# Side-chain swaps in a minibinder against 6-carboxy-5,6,7,8-tetrahydropterin synthase

The target is 6-carboxy-5,6,7,8-tetrahydropterin synthase from Bacteria candidate phyla.

Target sequence: MAEIGTIQRFRASHGKDNHEHDFKVVVVLGGPIDNDTGYVSGVDHHDLIDKLKQILGKLEDQNLNQILKDDGSKSSGMESIATYVLKRLLPDLPSLKLVKVWETDDRYAIIYPGDIGNV

Starting binder sequence: MMKTYLVQFVVEDEDGERKEYREFEVPADDNDEVSLDDLEEAIDEAAEEFEEEGGDILQANWQRLSN

In silico complex, binder last:
């Protein structure tokens, strides 16, 4: 099976003290090569890249506490960020495999489509 | 067993954005699965050349190719 992915970064503040992090976001999509387009699961890699860039552009330089609270999260950690991103990609990209968010060089969370609960 | 990845790096320096391409191979297990941790490590290692030249890695975009 074929696979495409993108790694992008954004800077934002979160937590009780509104401290800043450079977050790294990894998105992976996989599946068969579509016979008509030659794309992985029929998804243009540029479309994946642009969709993620637009999502992260809404988080860039923002305080994530309120954004994520308004999205229904109890926290503003990397799990909540990954969930926020997954929720906005999955409707258009059902072949999405995972979203991974690094908060620091050695701390990350991964959210899979099955992790976001009932539809 | 090795799987081939084509990686596009979007790099920014004082003069603007540029795209750099690397192709490299990542070990797979007996089920042809590559660890995302191993892939990210390979991407980070390949990106060090650009960072040593003063570039900032804005994105890394990859495709796994069938061998």
């Amino acid at each position: 099976m074929a696979e495409i992915g993108t790694i992008q970064r954004f800077r934002a503040s979160h937590g009780k003290d509104n401290h800043e992090h450079d977050f790294k976001v990894v998105v992976v999509l996989g599946g068969p090569i579509d016979n008509d387009t030659g794309y992985v699961s029929g998804v243009d890699h540029h479309d994946l890249i642009d969709k993620l860039k637009q999502i992260l552009g809404k988080l860039e330089d923002q305080n994530l506490n309120q954004i994520l609270k308004d999205d229904g999260s109890k926290s503003s950690g990397m799990e909540s960020i990954a969930t926020y991103v997954l929720k906005r990609l999955l409707p258009d990209l059902p072949s999405l495999k995972l979203v991974k968010v690094w908060e620091t060089d050695d701390r990350y969370a991964i959210i899979y489509p099955g992790d976001i609960g009932n539809v | 067993m090795m799987k081939t990845y084509l990686v596009q790096f979007v790099v920014e320096d004082e003069d603007g954005e540029r795209k750099e391409y690397r192709e490299f191979e990542v070990p797979a297990d007996d089920n042809d699965e590559v660890s995302l941790d191993d892939l990210e490590e390979a991407i980070d290692e390949a990106a060090e050349e650009f960072e040593e030249e003063g570039g900032d890695i804005l994105q890394a975009n990859w495709q796994r190719l069938s061998n």

All structures here are computed, and each change in binding is a model's prediction for that variant, not a measurement.

## The binder's helix and third strand

Round 1 makes four swaps in the starting binder, which serves as the baseline: leucine 36 to valine, isoleucine 43 to glycine, isoleucine 57 to leucine and arginine 64 to glutamate. The set is predicted to impair binding severely and is dropped. In the baseline helix, Leu36 rests on the target's Val26, Val28 and Leu98, and Ile43 on its Ile7. In the third strand, Ile57 and Arg64 make backbone hydrogen bonds to target Arg9 and Glu3. The variant cannot be placed reliably. Trimming two hydrophobic side chains may hollow out the interface, and Glu64 may repel target Glu3, but these effects cannot be separated.

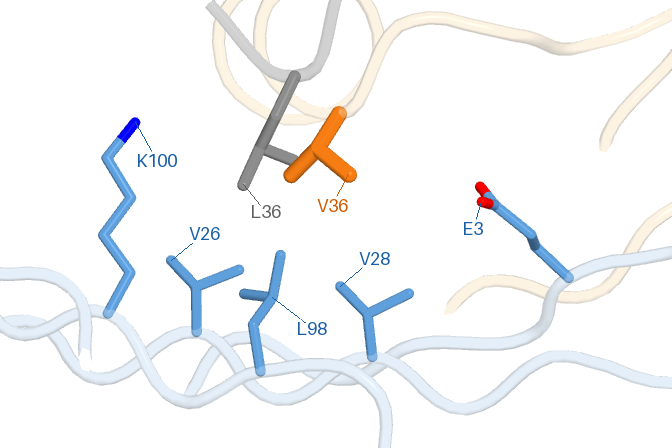
Binder leucine 36 to valine near target Val26, Val28 and Leu98, with the old side chain gray, the new one orange and target residues blue. The close-ups each come from a single predicted structure, whose polar contacts are dashed; the text goes by what most predictions agree on, which may be fewer bonds.

In round 2, isoleucine 57 to leucine and glutamine 59 to methionine are predicted to be tolerated, with no real gain, so the baseline stands. Leu57 only grazes target Arg9, without the earlier hydrogen bond. Met59 keeps glutamine's contact with target Gln8 and also reaches Ile49, while binder Trp62 picks up target Val26. The added packing may offset the lost bond.

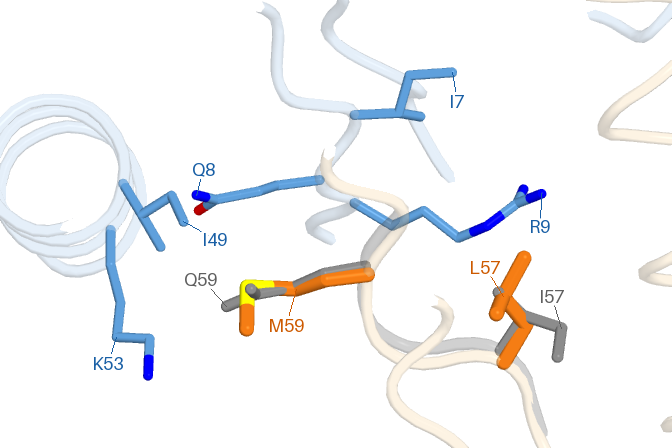
Binder glutamine 59 to methionine and isoleucine 57 to leucine, with target Gln8, Arg9 and Ile49.

Round 3 combines leucine 36 to phenylalanine, leucine 58 to isoleucine, alanine 60 to tyrosine and tryptophan 62 to glutamine. It is predicted to be highly damaging and is discarded. Baseline Ala60 and Trp62 pair their backbones with target Ile7 and Gly5, and the tryptophan lies across Gly5, Thr6, Ile7 and Val28. Leu58 hardly meets the target. With no dependable structure for the variant, one can only infer that rings at 36 and 60 may crowd the interface while glutamine leaves a nonpolar patch poorly covered.

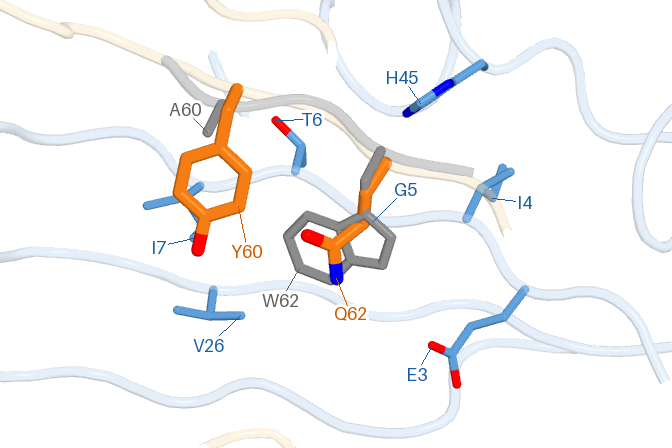
Binder tryptophan 62 to glutamine and alanine 60 to tyrosine, laid onto the earlier design's pose, near target Gly5, Thr6 and Ile7.

Round 4 brings glutamate 40 to glutamine, isoleucine 43 to valine, alanine 60 to serine and arginine 64 to tryptophan. These swaps are predicted to impair binding greatly, and none is kept. Binder Glu40 forms salt bridges with target Lys24 and Lys100 and a hydrogen bond to Trp102. Glutamine has a similar shape but lacks the charge for those bridges. Val43 and Ser60 would also offer less nonpolar surface to target Ile7. The variant's position on the target is uncertain, leaving the cause open.

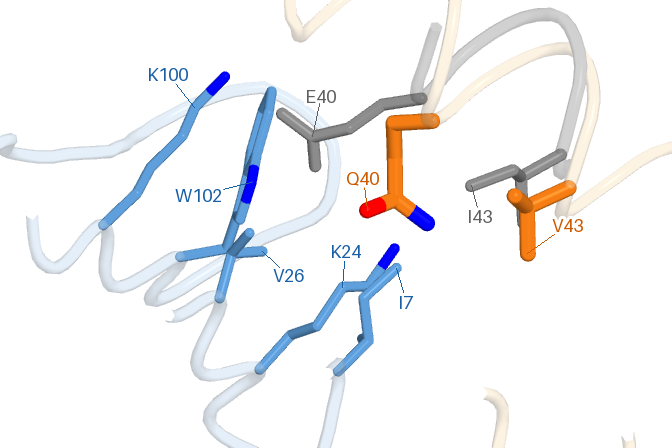
Binder glutamate 40 to glutamine and isoleucine 43 to valine, with target Ile7, Lys24, Lys100 and Trp102.

## The strand pairing and the helix's acidic face

Round 5 changes only tryptophan 62 to phenylalanine, which is predicted to improve binding and becomes the baseline. Phe62 preserves the backbone hydrogen bond to target Gly5 and the packing against Gly5 and Ile7. It gives up Thr6 and Val28 and gains Ile4. The smaller ring probably sits more comfortably against the target strand, where glycine's lack of a side chain leaves room for a flat aromatic group.

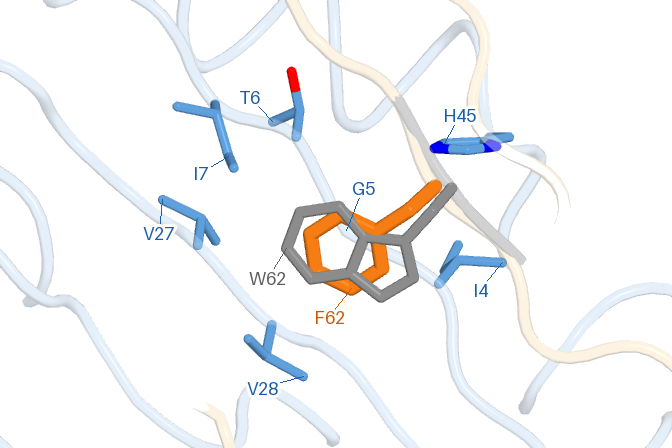
Binder tryptophan 62 to phenylalanine among target Ile4, Gly5, Thr6, Ile7 and Val28.

In round 6, aspartate 37 to arginine and glutamate 40 to aspartate are predicted to be very damaging, and the baseline is retained. Both original acids pair with target Lys100. Arg37 would confront that lysine with a like charge, and the shorter Asp40 may not reach all of glutamate's partners, which include Lys24 and Trp102. Either could account for the result, though no trustworthy complex emerges to show it.

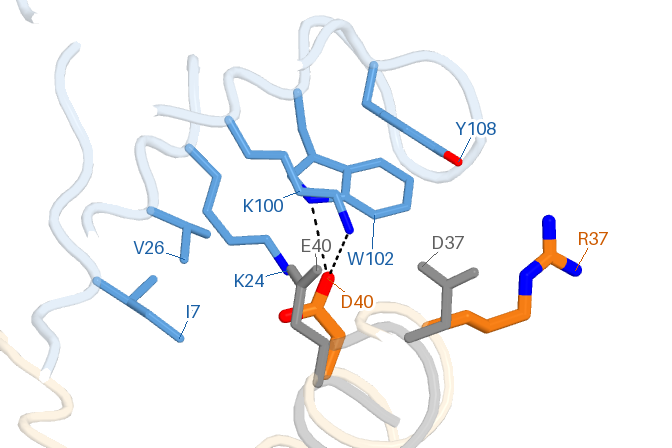
Binder glutamate 40 to aspartate and aspartate 37 to arginine, facing target Lys24, Lys100 and Trp102.

Leucine 36 to tyrosine and phenylalanine 62 to asparagine, in round 7, are predicted to impair binding sharply and are set aside. The model finds no convincing placement. Tyrosine would push a bulky ring and a hydroxyl toward target Val26, Val28 and Leu98, while asparagine would replace the ring over Gly5 and Ile7 with a small polar group. Both changes plausibly suit these nonpolar surfaces poorly.

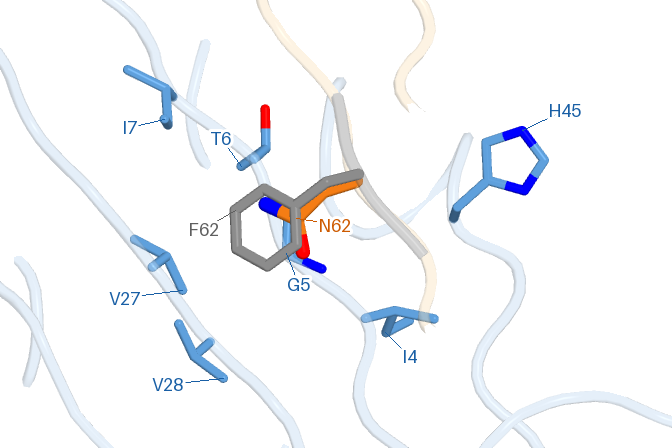
Binder phenylalanine 62 to asparagine beside target Ile4, Gly5 and Ile7.

## The strand's flanks and the binder's periphery

Round 8 swaps glutamine 59 to glutamate and is predicted to leave binding essentially unchanged, so it is not adopted. The side chain trades packing on target Gln8 for a salt bridge with Lys53, which lies in a target helix. Charged groups give up favorable interactions with water when they pair, which may be why the exchange comes out even.

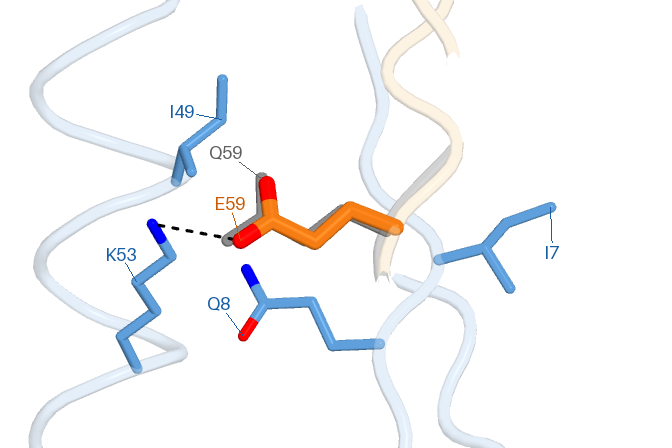
Binder glutamine 59 to glutamate, with target Gln8 and Lys53.

Round 9 pairs methionine 1 to asparagine with glutamine 63 to leucine. The pair is predicted to be advantageous, and both enter the baseline. Binder residue 1 has no lasting contact with the target in either form. Gln63 only brushes target Glu3, Ile4 and His45, whereas Leu63 settles against Ile4. This hydrophobic contact is the likelier source of the gain, although the swaps are not tested separately.

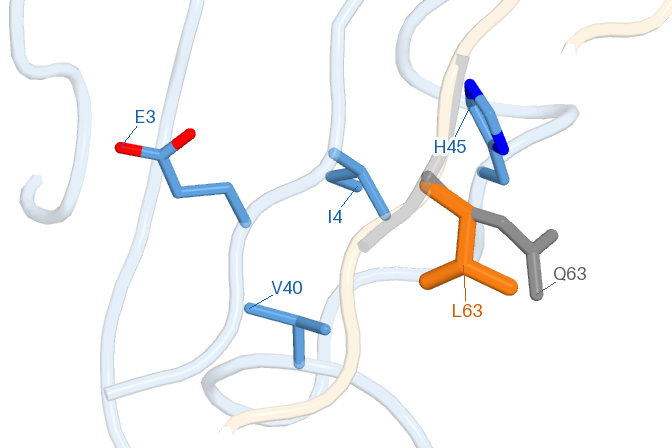
Binder glutamine 63 to leucine near target Glu3, Ile4 and His45.

In round 10, the swaps are aspartate 15 to asparagine, phenylalanine 24 to leucine, glutamate 53 to alanine and glutamine 59 to glutamate. Together they are predicted to improve binding, and all are carried forward. Binder positions 15, 24 and 53 make no persistent target contact before or after. Glu59 again exchanges target Gln8 for a salt bridge with Lys53. Elsewhere, binder Arg64 now packs against target Glu3, and an unfavorable approach of binder Glu33 to that same acid disappears. Since Glu59 alone made no difference in round 8, the gain may involve these indirect adjustments, and no single swap can be credited.

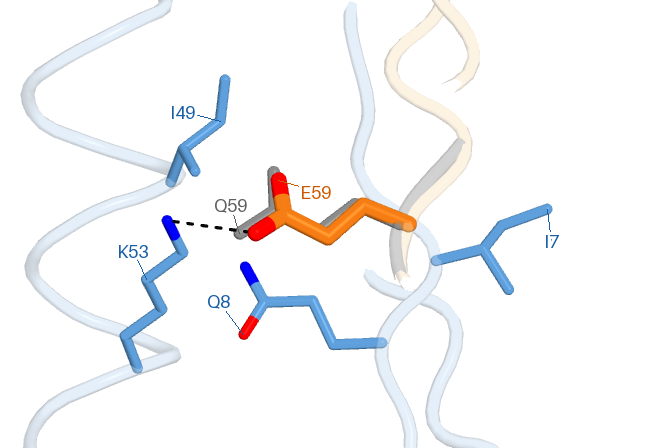
Binder glutamine 59 to glutamate, with target Gln8, Ile49 and Lys53.

## Contacts along the helix and strand

Round 11 introduces glutamate 40 to valine, glutamate 59 to glutamine, alanine 60 to methionine and arginine 64 to lysine. The combination is predicted to be strongly damaging and is rejected. Val40 still touches target Trp102 but loses the hydrogen bond to it and the salt bridges to Lys24 and Lys100. Gln59 returns from target Lys53 to Gln8. Met60 keeps alanine's contacts with Ile7, and Lys64 keeps the backbone bond to Glu3 without the packing. A new salt bridge from binder Glu51 to target Arg9 does not compensate. The losses at position 40 are the most extensive, making it a likely contributor.

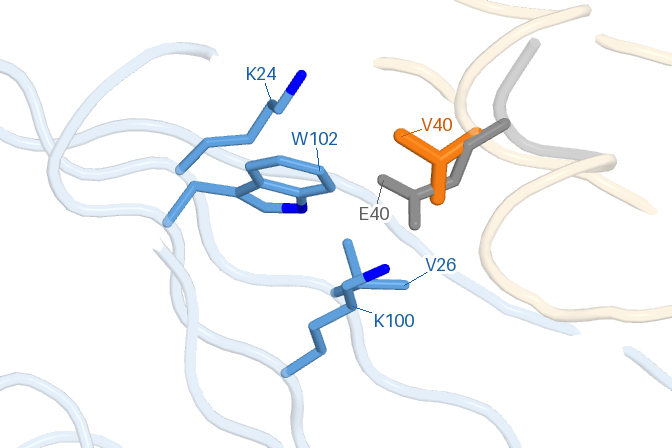
Binder glutamate 40 to valine, with target Lys24, Lys100 and Trp102.

Leucine 63 to phenylalanine, in round 12, is predicted to be tolerated without benefit, and leucine stays. Either side chain rests on target Ile4. The ring finds no additional partner, suggesting that leucine already supplies the useful nonpolar contact here.

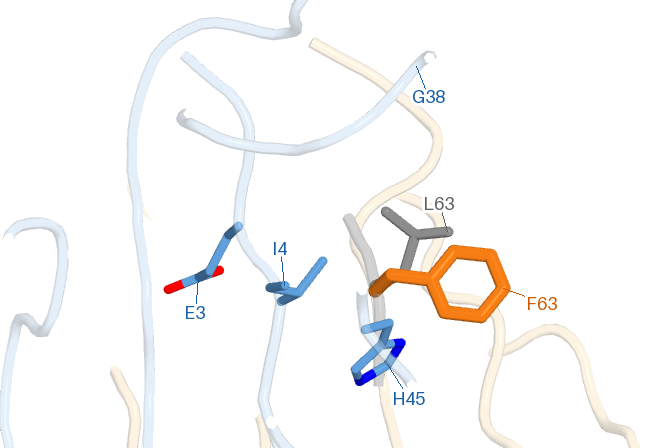
Binder leucine 63 to phenylalanine near target Ile4 and His45.

Round 13 changes aspartate 44 to glutamate, which is predicted to have little effect on binding and leaves the baseline as it is. Both acids form a salt bridge from the binder's helix to target Lys24, whose flexible side chain can presumably accommodate either length. Binder Arg64 loses its packing on target Glu3, at no evident cost.

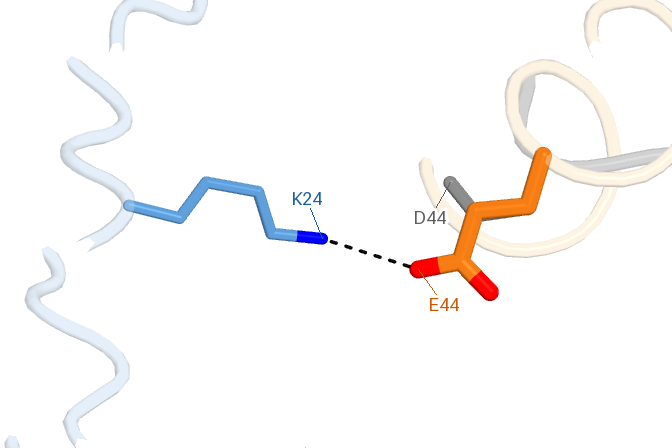
Binder aspartate 44 to glutamate opposite target Lys24.

Round 14 combines aspartate 44 to glutamate, isoleucine 57 to leucine, glutamate 59 to aspartate and alanine 60 to valine. This variant is predicted to impair binding and is not retained. The salt bridges to target Lys24 and Lys53 survive, but Leu57 again lacks the hydrogen bond to Arg9. Val60 maintains its contacts with target Ile7, while binder Ile43 loses touch with that residue and Phe62 gains target Val28. Glu44 and Leu57 each appeared in a tolerated variant, so suspicion falls tentatively on the shorter Asp59 or on the branched Val60 displacing Ile43.

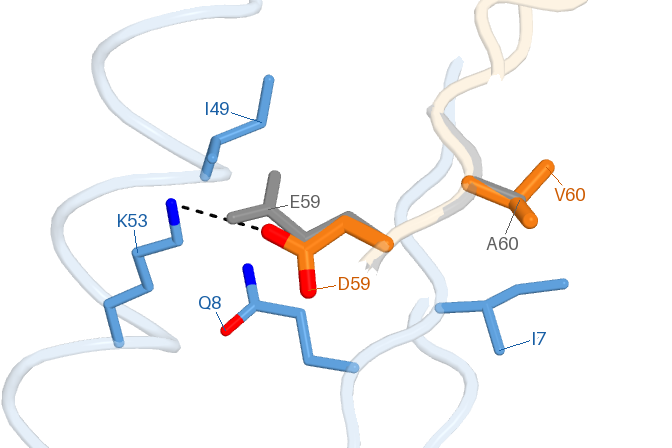
Binder alanine 60 to valine and glutamate 59 to aspartate, with target Ile7, Gln8 and Lys53.

In round 15, leucine 58 to phenylalanine and leucine 63 to methionine are predicted to be damaging, and both leucines remain. Phe58, like leucine, only skims target Ile7, Gln8 and Arg9, and Met63 still lies against Ile4. Binder Arg64 loses its packing on target Glu3, but that also happened harmlessly in round 13. The contacts do not explain this decline.

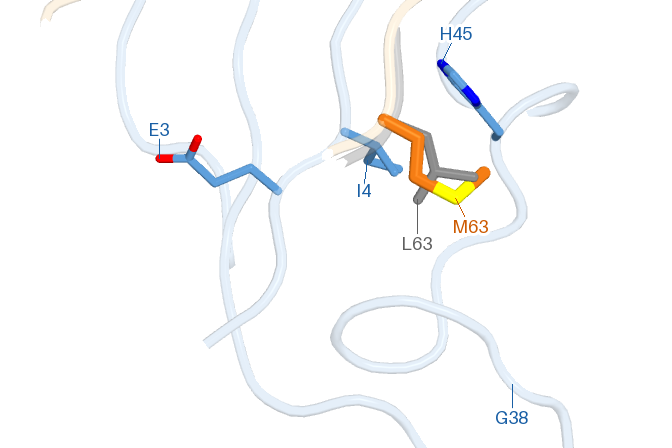
Binder leucine 63 to methionine near target Glu3, Ile4 and His45.

Round 16 swaps glutamate 59 to leucine alone. It is predicted to impair binding severely, and the baseline holds. Leu59 packs against target Gln8 in place of the salt bridge to Lys53. Neighboring contacts also go: the hydrogen bond from Ile57 to target Arg9, and the packing of Ala60 on target Ile7 and of Arg64 on target Glu3. Uncharged glutamine and methionine served about equally well in earlier backgrounds, so lost charge may not be the whole explanation. Leucine's branched shape may unsettle the strand pairing.

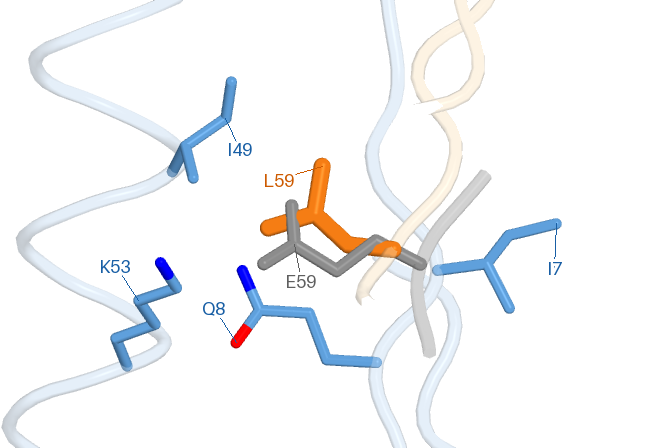
Binder glutamate 59 to leucine, with target Ile7, Gln8 and Lys53.

## The complete interface

The best design is the baseline from round 10, which also carries the swaps from rounds 5 and 9. It is predicted to bind far better than the starting design, with a confidently modelled interface.

Final binder sequence: NMKTYLVQFVVEDENGERKEYRELEVPADDNDEVSLDDLEEAIDEAAEEFEEAGGDILEANFLRLSN

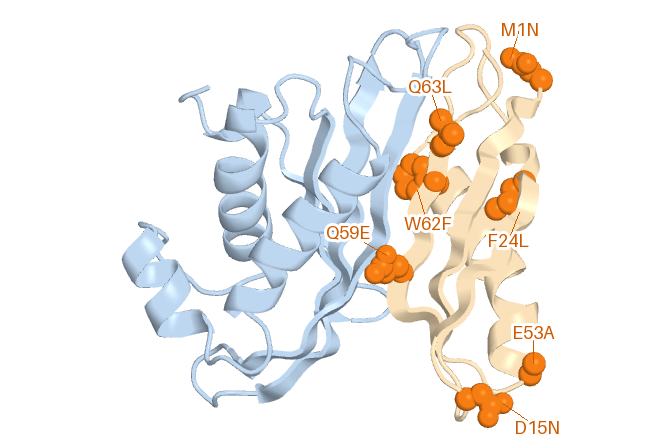
The final complex, with the target pale blue, the binder pale orange and side chains that differ from the start as orange spheres.

The predictions favor a binder strand paired with the target's first strand, through backbone hydrogen bonds from Ile57, Ala60, Phe62 and Arg64 to target Arg9, Ile7, Gly5 and Glu3. Binder Asn61 adds a hydrogen bond to target Thr6, and binder Tyr5 another to Glu3. Position 62 does best with phenylalanine, and position 63 suits leucine or phenylalanine against target Ile4. Position 60 appears to prefer alanine, although its replacements always came with other swaps. Glutamate at 59 pairs with target Lys53, but its own benefit may depend on the surrounding sequence.

On the binder's helix, the predictions favor medium-sized aliphatic side chains: Leu36 against target Val26, Leu98 and Lys100, and Ile43 against target Ile7. Beside them belong acids, with Asp37 facing target Lys100, Glu40 reaching Lys24, Lys100 and Trp102, and either aspartate or glutamate at 44 facing Lys24.

The clearest swap to avoid is leucine at 59. On the weaker evidence of combined swaps, the predictions also disfavor polar residues at 62, smaller or aromatic residues at 36, smaller ones at 43, a positive charge at 37, and shortening or neutralizing Glu40.